Side-chain changes in a minibinder against a Terrabacteria nucleotidyltransferase

The target was a nucleotidyltransferase from the Terrabacteria group, or possibly one domain of it: MEEKQLRQILRALREELNTALGEECVENIILYGSRARGDARDDSDIDVLIVLRNNFKYGAMLKKTSRVVAKLSLENDVVISRAFATRQQYEQSKIPFLMNVRREGIAV

The starting binder was this 86-residue miniprotein: DEEDVMEDFRALLEDGDAFMALQILKDRIKGSSGEEFKERFKSFVGKLYNDFQIMLEQNGHDIVPDITEEEFEKLFIRIFIEFFNQ

Predicted complex (target, then binder):
Amino acid sequence: MEEKQLRQILRALREELNTALGEECVENIILYGSRARGDARDDSDIDVLIVLRNNFKYGAMLKKTSRVVAKLSLENDVVISRAFATRQQYEQSKIPFLMNVRREGIAV
Amino acid sequence: DEEDVMEDFRALLEDGDAFMALQILKDRIKGSSGEEFKERFKSFVGKLYNDFQIMLEQNGHDIVPDITEEEFEKLFIRIFIEFFNQ
Repeated sequence: MEEKQLRQILRALREELNTALGEECVENIILYGSRARGDARDDSDIDVLIVLRNNFKYGAMLKKTSRVVAKLSLENDVVISRAFATRQQYEQSKIPFLMNVRREGIAV
Repeated sequence: DEEDVMEDFRALLEDGDAFMALQILKDRIKGSSGEEFKERFKSFVGKLYNDFQIMLEQNGHDIVPDITEEEFEKLFIRIFIEFFNQ
């Protein structure tokens, strides 16, 4: 996957998430994993952390975003894998996963 | 809030296409599957583990040191066997 196509997918994801959730809901989208590290294969997942400004129920957020993620995954023949965190969690959590995302992630 | 945690856990299983992933794993265990399947399974369980950790922290649980990803993987396989033996 070329860097230009990756950027187009991430831009579309941001736009559709803002529409589905409201622009005041999404703080940031952080690319992580192999595509952020630069060691991705063409068939590697697109791994994103969606940082939300306010508290949320994790299961409800998965349901609210499933259509957007499925649509973009199908249209671009790629798996988009998503996780969520509050702004406070992203900035302060000691969960190793979130520490790794802070270290290697790239804001979209 | 235990009900919120259980709803979130159910959603995690459903989002990952967990039923299909578990069926594929079952076939691979029996048939000595290849490295591609092992990679996909480990990635899937790793995603569930990360989501679970985030969810528990949001609900006031400090669980980062209590269960490792390896321990979660073993527990997940046990739950899978029990869930689909019914």

The binder's second helix lay across a largely hydrophobic site formed by target Phe56, Tyr58, Ile95, Phe97 and Leu98, with hydrogen bonds to target Tyr58, Gln89 and Ser93. Nothing here was measured in a lab; both the structures and the binding effects were predicted by computation. Every change was in the binder, and each mutant was built on and compared with the baseline, the best design up to that point.

The first mutant was Ile54Val + Met55Phe, in helix 2. Both original residues leaned on target Tyr58, and Ile54 also met target Phe97, Leu98 and, through a backbone hydrogen bond, Gln89. Predicted binding was reduced. No reliable bound arrangement emerged, so it is only a guess that a shorter side chain beside a bulkier one fitted poorly around the tyrosine.

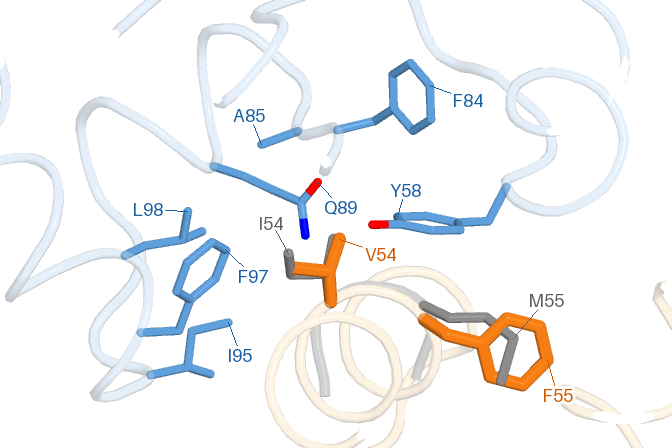
Ile54Val + Met55Phe near target Tyr58, Phe97 and Leu98, with old side chains gray, new ones orange and target residues blue. Throughout, dashed lines are the polar contacts of just the one model drawn; the text counts only contacts that most of the models share.

Arg40His + Ile54Trp put a large ring at position 54 and replaced a helix 2 arginine that had no lasting contact. The calculation disfavored it and could not place the binder with confidence. Tryptophan may have been too big for the space isoleucine occupied.

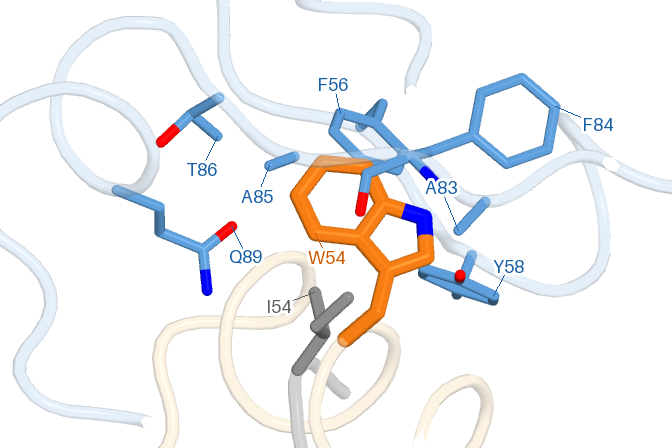
Ile54Trp overlaid on the earlier design's pose, near target Phe56, Tyr58 and Phe84.

In Asp15Val + Asp51Arg + Glu57Ser, Asp15 of helix 1 had no regular partner, Asp51 hydrogen-bonded to target Tyr58, and Glu57 bonded to target Gln89 and Ser93 while resting on Ile95. This mutant came out behind in the prediction. Its position on the target was uncertain, though disturbing the hydrogen bonds of helix 2 is a plausible cause.

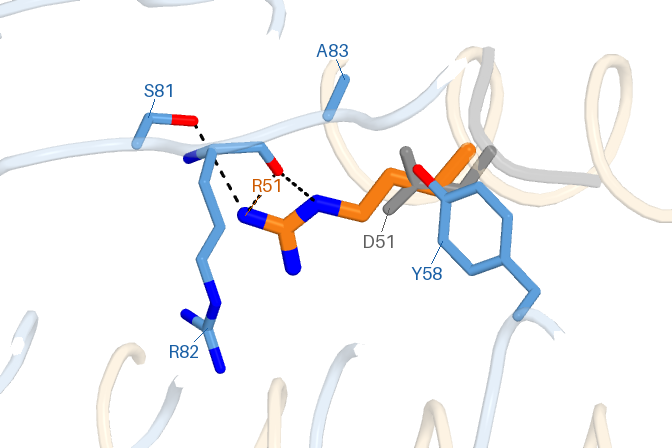
Asp51Arg beside target Tyr58, Ser81, Arg82 and Ala83.

Lys47Glu + Ile54Ser reversed the charge of a helix 2 lysine that grazed target Ser81 and altered the isoleucine in the hydrophobic patch. It was predicted to bind worse, again without a trustworthy complex. Serine is small and polar, so it probably could not replace isoleucine's packing, but the charge reversal may also have mattered.

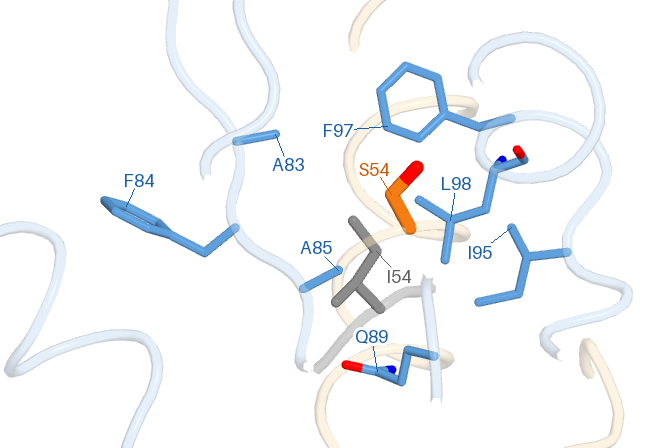
Ile54Ser overlaid on the earlier design's pose, near target Ile95, Phe97 and Leu98.

Asp15Glu + Lys26Arg + Ile29Arg changed helix 1 residues that had no consistent contact with the target. Predicted binding improved, and this became the baseline. The binder shifted, with Glu15 touching target Leu62 and forming a salt bridge to Arg82. Arg26 paired with target Asp45, bonded to the backbone of Asp43 and lay against Asp43 and Val79, while Arg29 paired with target Asp77. Binder Phe19 and Leu22 now reached target Val79 and Leu74, respectively. Complementary charges probably drew helix 1 into the interface, although no single change can take the credit.

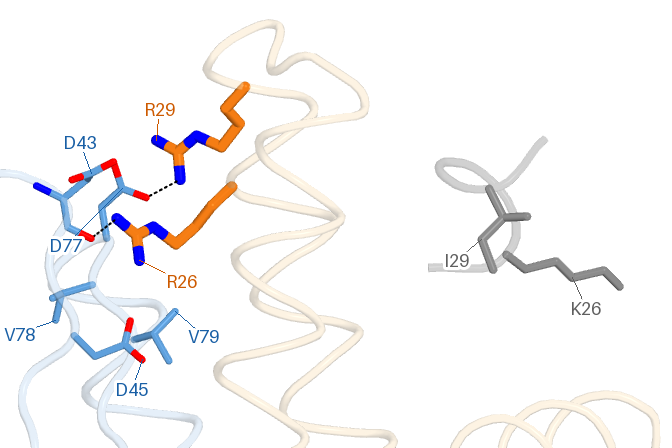
Lys26Arg + Ile29Arg near target Asp43, Asp45 and Asp77, with the old binder overlaid on the new pose.

Next came Leu12Tyr + Glu15Tyr + Ile63Leu. Leu12 and Glu15 touched target Leu62, Glu15 paired with target Arg82, and the loop residue Ile63 rested on target Ile95. Predicted affinity fell. Both tyrosines met target Leu62, and Tyr15 also reached Lys63 and Ser66, but a backbone hydrogen bond replaced its salt bridge. Leu63 made no lasting contact, and binder Phe19 and Leu22 lost their packing, suggesting that the larger rings unseated part of helix 1.

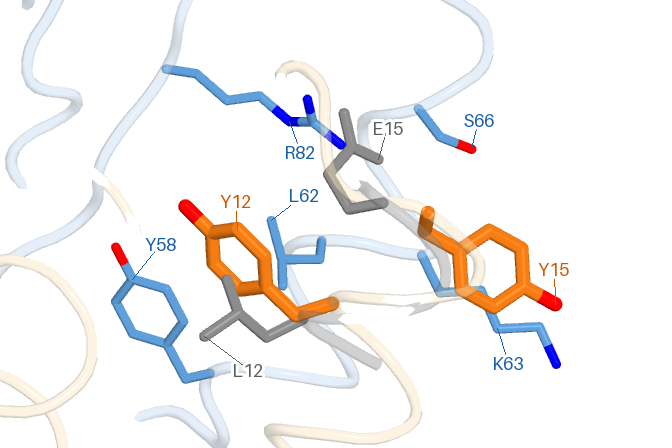
Leu12Tyr + Glu15Tyr beside target Leu62, Lys63, Ser66 and Arg82.

Arg26His + Arg40Lys + Gln58Ala replaced the arginines then paired with target Asp45 and Asp43, plus a helix 2 glutamine that lay on target Phe56 and hydrogen-bonded to Gln89. The mutant was disfavored by the calculation. Without a dependable model of the complex, weaker charge pairing could not be told apart from the loss of the glutamine.

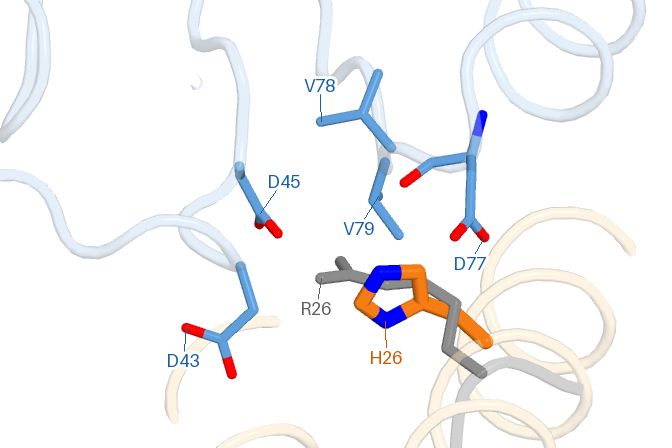
Arg26His near target Asp43, Asp45, Asp77 and Val79.

Phe19Ile + Gln58Ala trimmed the same glutamine and changed the phenylalanine resting on target Val79. It came out behind in the prediction. Ile19 only brushed target Val79, and Ala58 scarcely reached target Gln89. Lost reach is the likely reason, and alanine's methyl group cannot hydrogen-bond either.

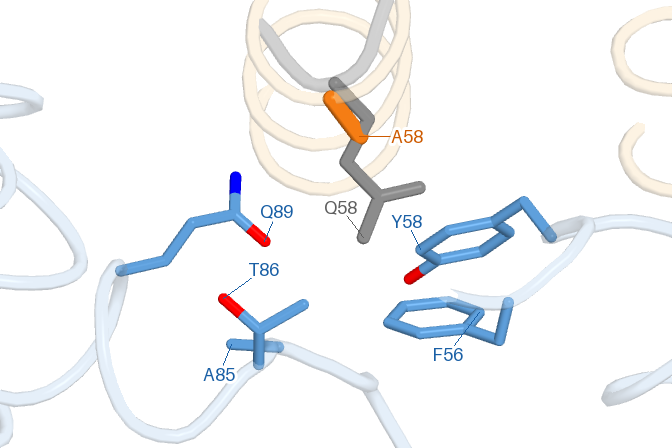
Gln58Ala beside target Phe56, Tyr58 and Gln89.

Phe19Tyr + Arg26Val altered two residues that touched target Val79, the arginine also engaging target Asp43 and Asp45. Predicted binding was essentially unchanged, and the baseline was kept. Neither new side chain held on to the target, so those contacts were apparently dispensable here. That made Gln58Ala the stronger suspect in the two preceding mutants.

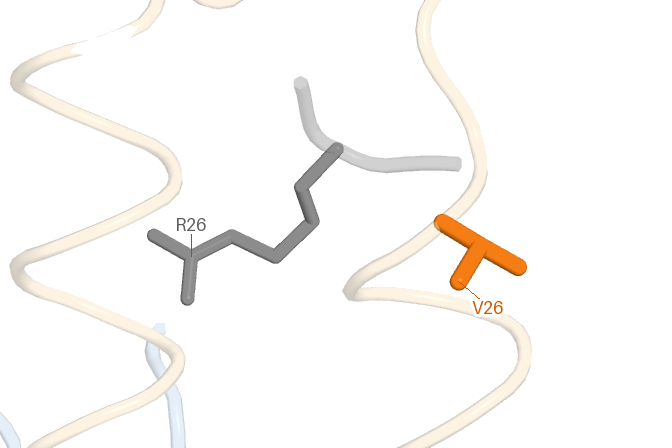
Arg26Val with the old binder overlaid on the new pose and no target residue near enough to draw.

Arg26Leu + Asn50Trp + Asp51Val made three polar positions hydrophobic: the arginine by target Asp45, the asparagine on target Phe97 and the aspartate bonded to target Tyr58. The result was predicted to bind worse. Leu26 touched target Asp77, and Trp50 and Val51 kept the old packing partners, but the hydrogen bond to Tyr58 disappeared. That loss may have contributed, along with repulsion as binder Glu36 approached target Asp43.

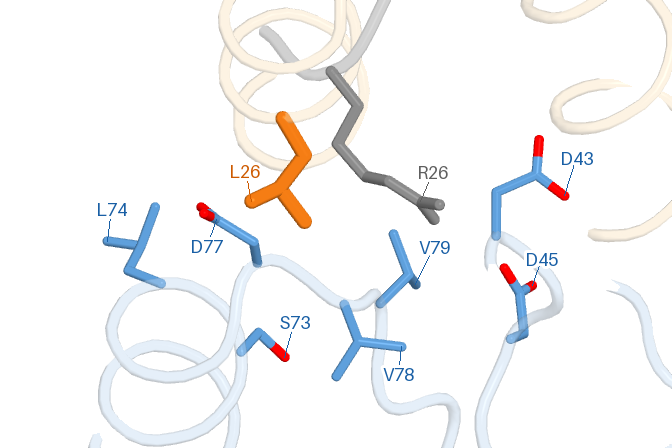
Arg26Leu near target Asp43, Asp45 and Asp77.

Asn50Phe + Asp51Leu + Ile54Thr reworked the part of helix 2 covering target Tyr58, Phe97 and Leu98. Predicted binding was reduced. Phe50 spread over target Ile95, Phe97 and Leu98, but Leu51 touched target Tyr58 without a hydrogen bond, Thr54 merely skimmed the surface, and binder Glu57 lost its bond to target Gln89. The added aromatic packing seemingly could not repay those losses.

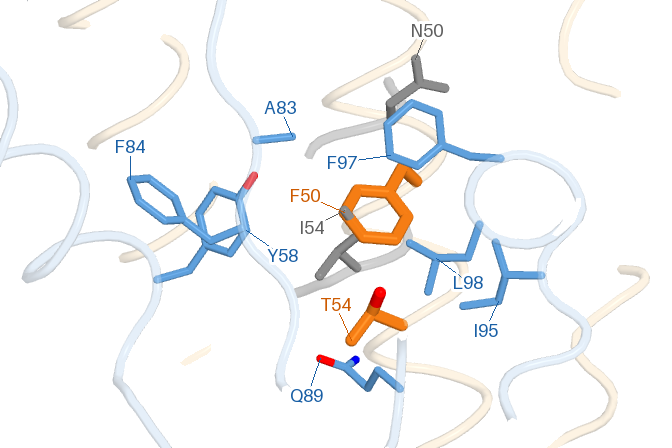
Asn50Phe + Ile54Thr beside target Tyr58, Ile95, Phe97 and Leu98.

Asp8Phe + Asp51Asn replaced two aspartates next to target Tyr58. Asp8, in helix 1, touched that residue and bonded to the backbone of target Gly59, while Asp51 bonded to the tyrosine itself. Predicted affinity rose sharply, giving a new baseline. Phe8 lay against target Tyr58 and Leu62. Asn51 kept the tyrosine hydrogen bond, bonded to the backbone of target Arg82 and touched Ala83. Binder Glu7 settled on target Gly59 and Ala60, and binder Ala11 on target Leu62, while the salt bridge from binder Asp4 to target Lys57 and the packing by binder Glu15 and Phe19 lapsed.

Burying a carboxylate is costly, so neutral side chains probably suited this patch better. Asparagine can also donate a hydrogen bond, which charged aspartate cannot. Neither change was tried alone.

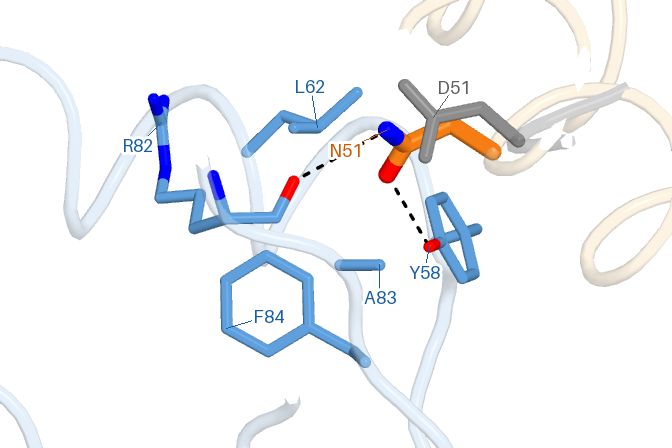
Asp51Asn beside target Tyr58, Arg82 and Ala83.

Asp4His + Phe8Val + Leu22Glu ran along helix 1, where Asp4 grazed target Lys57 to Gly59, Phe8 covered target Tyr58 and Leu62, and Leu22 now sat on target Val79. The calculation disfavored it. His4 had no stable partner, Val8 retained only the tyrosine, and Glu22 just brushed target Ser73. Reduced hydrophobic packing at positions 8 and 22 is a reasonable explanation.

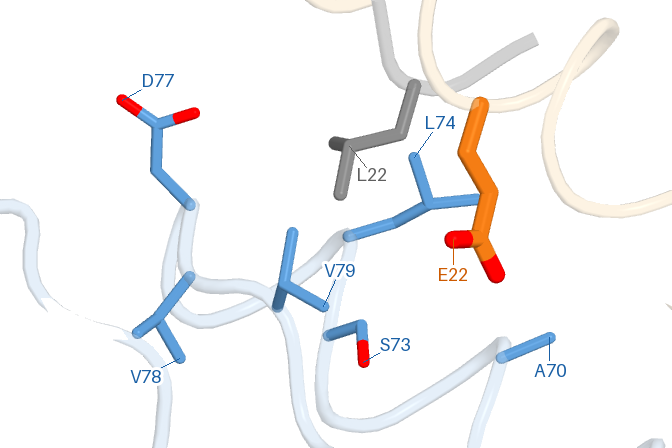
Leu22Glu near target Ser73, Leu74, Asp77 and Val79.

Ala11Val + Leu22Phe enlarged the residues touching target Leu62 and Val79, respectively. It came out far behind in the prediction. The binder moved, Val11 met target Gly59 instead, Phe22 found no steady partner, and Phe8 came off target Leu62. This face of helix 1 may have had little room for extra bulk.

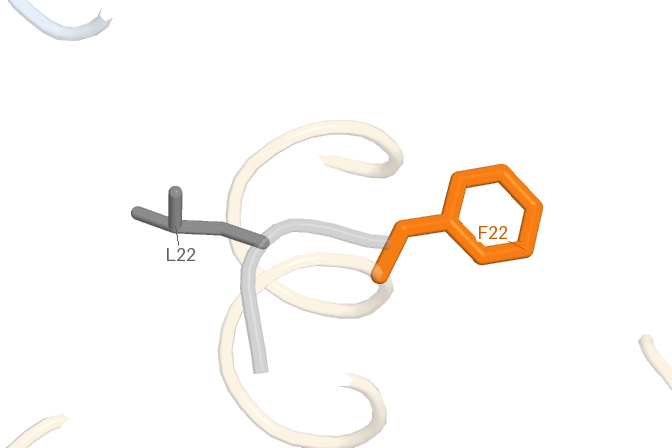
Leu22Phe with the old binder overlaid on the new pose and no target residue within drawing range.

In Glu7Lys + Ser43Arg + Asn51Trp, Glu7 had rested on target Gly59 and Ala60, Ser43 of helix 2 had grazed target Asp45, and Asn51 had linked target Tyr58 and Arg82. Predicted affinity fell steeply. Lys7 lost contact and Arg43 stayed marginal. Trp51 kept the hydrogen bonds and packed more widely, but the binder shifted, and its Phe8 and Ala11 lost their packing. The large ring may have won local contacts by prying helix 1 away, although Glu7Lys could also have loosened that helix.

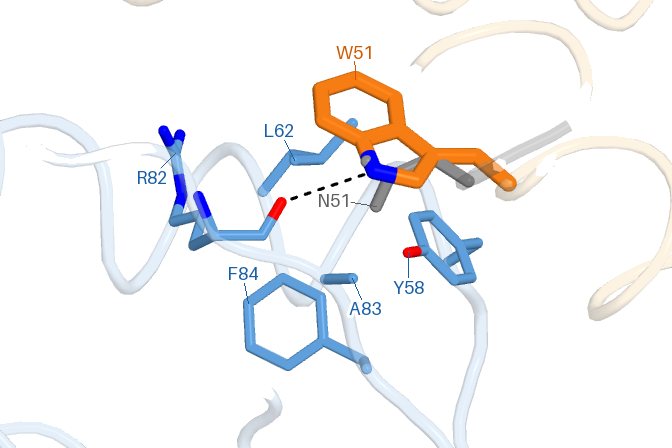
Asn51Trp beside target Tyr58, Leu62, Arg82 and Ala83.

Glu14Gln + Met55Phe changed a helix 1 glutamate in light contact with target Lys63 and Ser66, and the methionine on target Tyr58. This mutant was predicted to bind much worse. Gln14 had no lasting contact, and Phe55 still touched the tyrosine, but the binder moved, taking Glu7 off target Gly59 and Ala60 and Phe8 off target Leu62. Flexible methionine may fit here better than a rigid ring, which would agree with the first mutant.

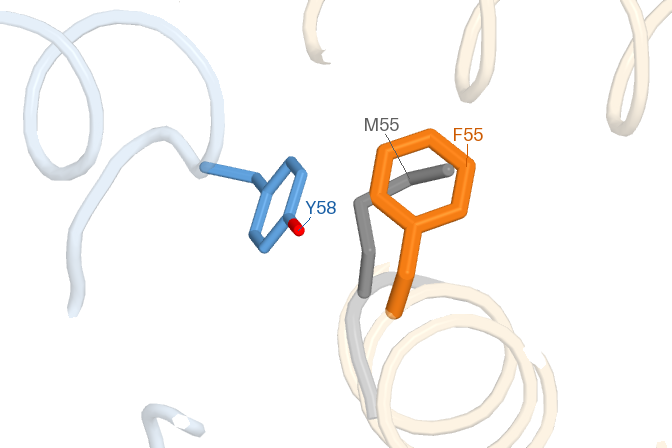
Met55Phe beside target Tyr58.

The best design overall carried Asp8Phe + Asp15Glu + Lys26Arg + Ile29Arg + Asp51Asn. It was predicted to bind far better than the start, and its interface was modelled with confidence.

Its sequence was: DEEDVMEFFRALLEEGDAFMALQILRDRRKGSSGEEFKERFKSFVGKLYNNFQIMLEQNGHDIVPDITEEEFEKLFIRIFIEFFNQ

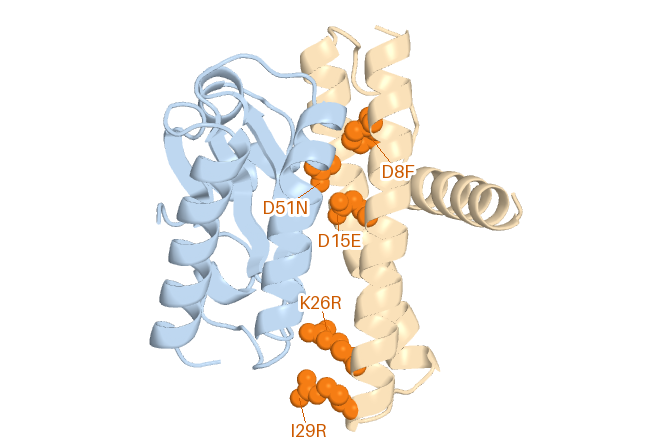
The whole final complex, with the target pale blue, the binder pale orange and side chains that differ from the start as orange spheres.

Taken together, the predictions favored a binder that surrounded target Tyr58 with uncharged, closely fitting side chains: aromatic Phe8, hydrogen-bonding Asn51, and aliphatic Ile54 and Met55. Ile54 also covered target Phe97 and Leu98, with binder Asn50 and Gln53 resting on target Phe97 and Ile95. Long polar side chains at binder positions 57 and 58 supplied hydrogen bonds to target Gln89. Along helix 1, a small Ala11 suited target Leu62, and Leu22 suited target Val79.

Around that core, the favored design matched charges, pairing binder Glu15 with target Arg82, binder Arg26 and Arg29 with target Asp77, and binder Lys47 with target Asp45 and Asp47. Not every contact appeared essential, since positions 19 and 26 gave theirs up in one mutant with little predicted effect.

The calculation disfavored mutants that added bulk at binder positions 11 or 55, shortened 8 or 58, replaced Leu22 or Ile54, or put a hydrophobic residue at 51. All of these changes came in combinations, so the preferences at individual positions remain inferences. In general, the predictions favored keeping both helices seated over gaining extra contacts with one large side chain.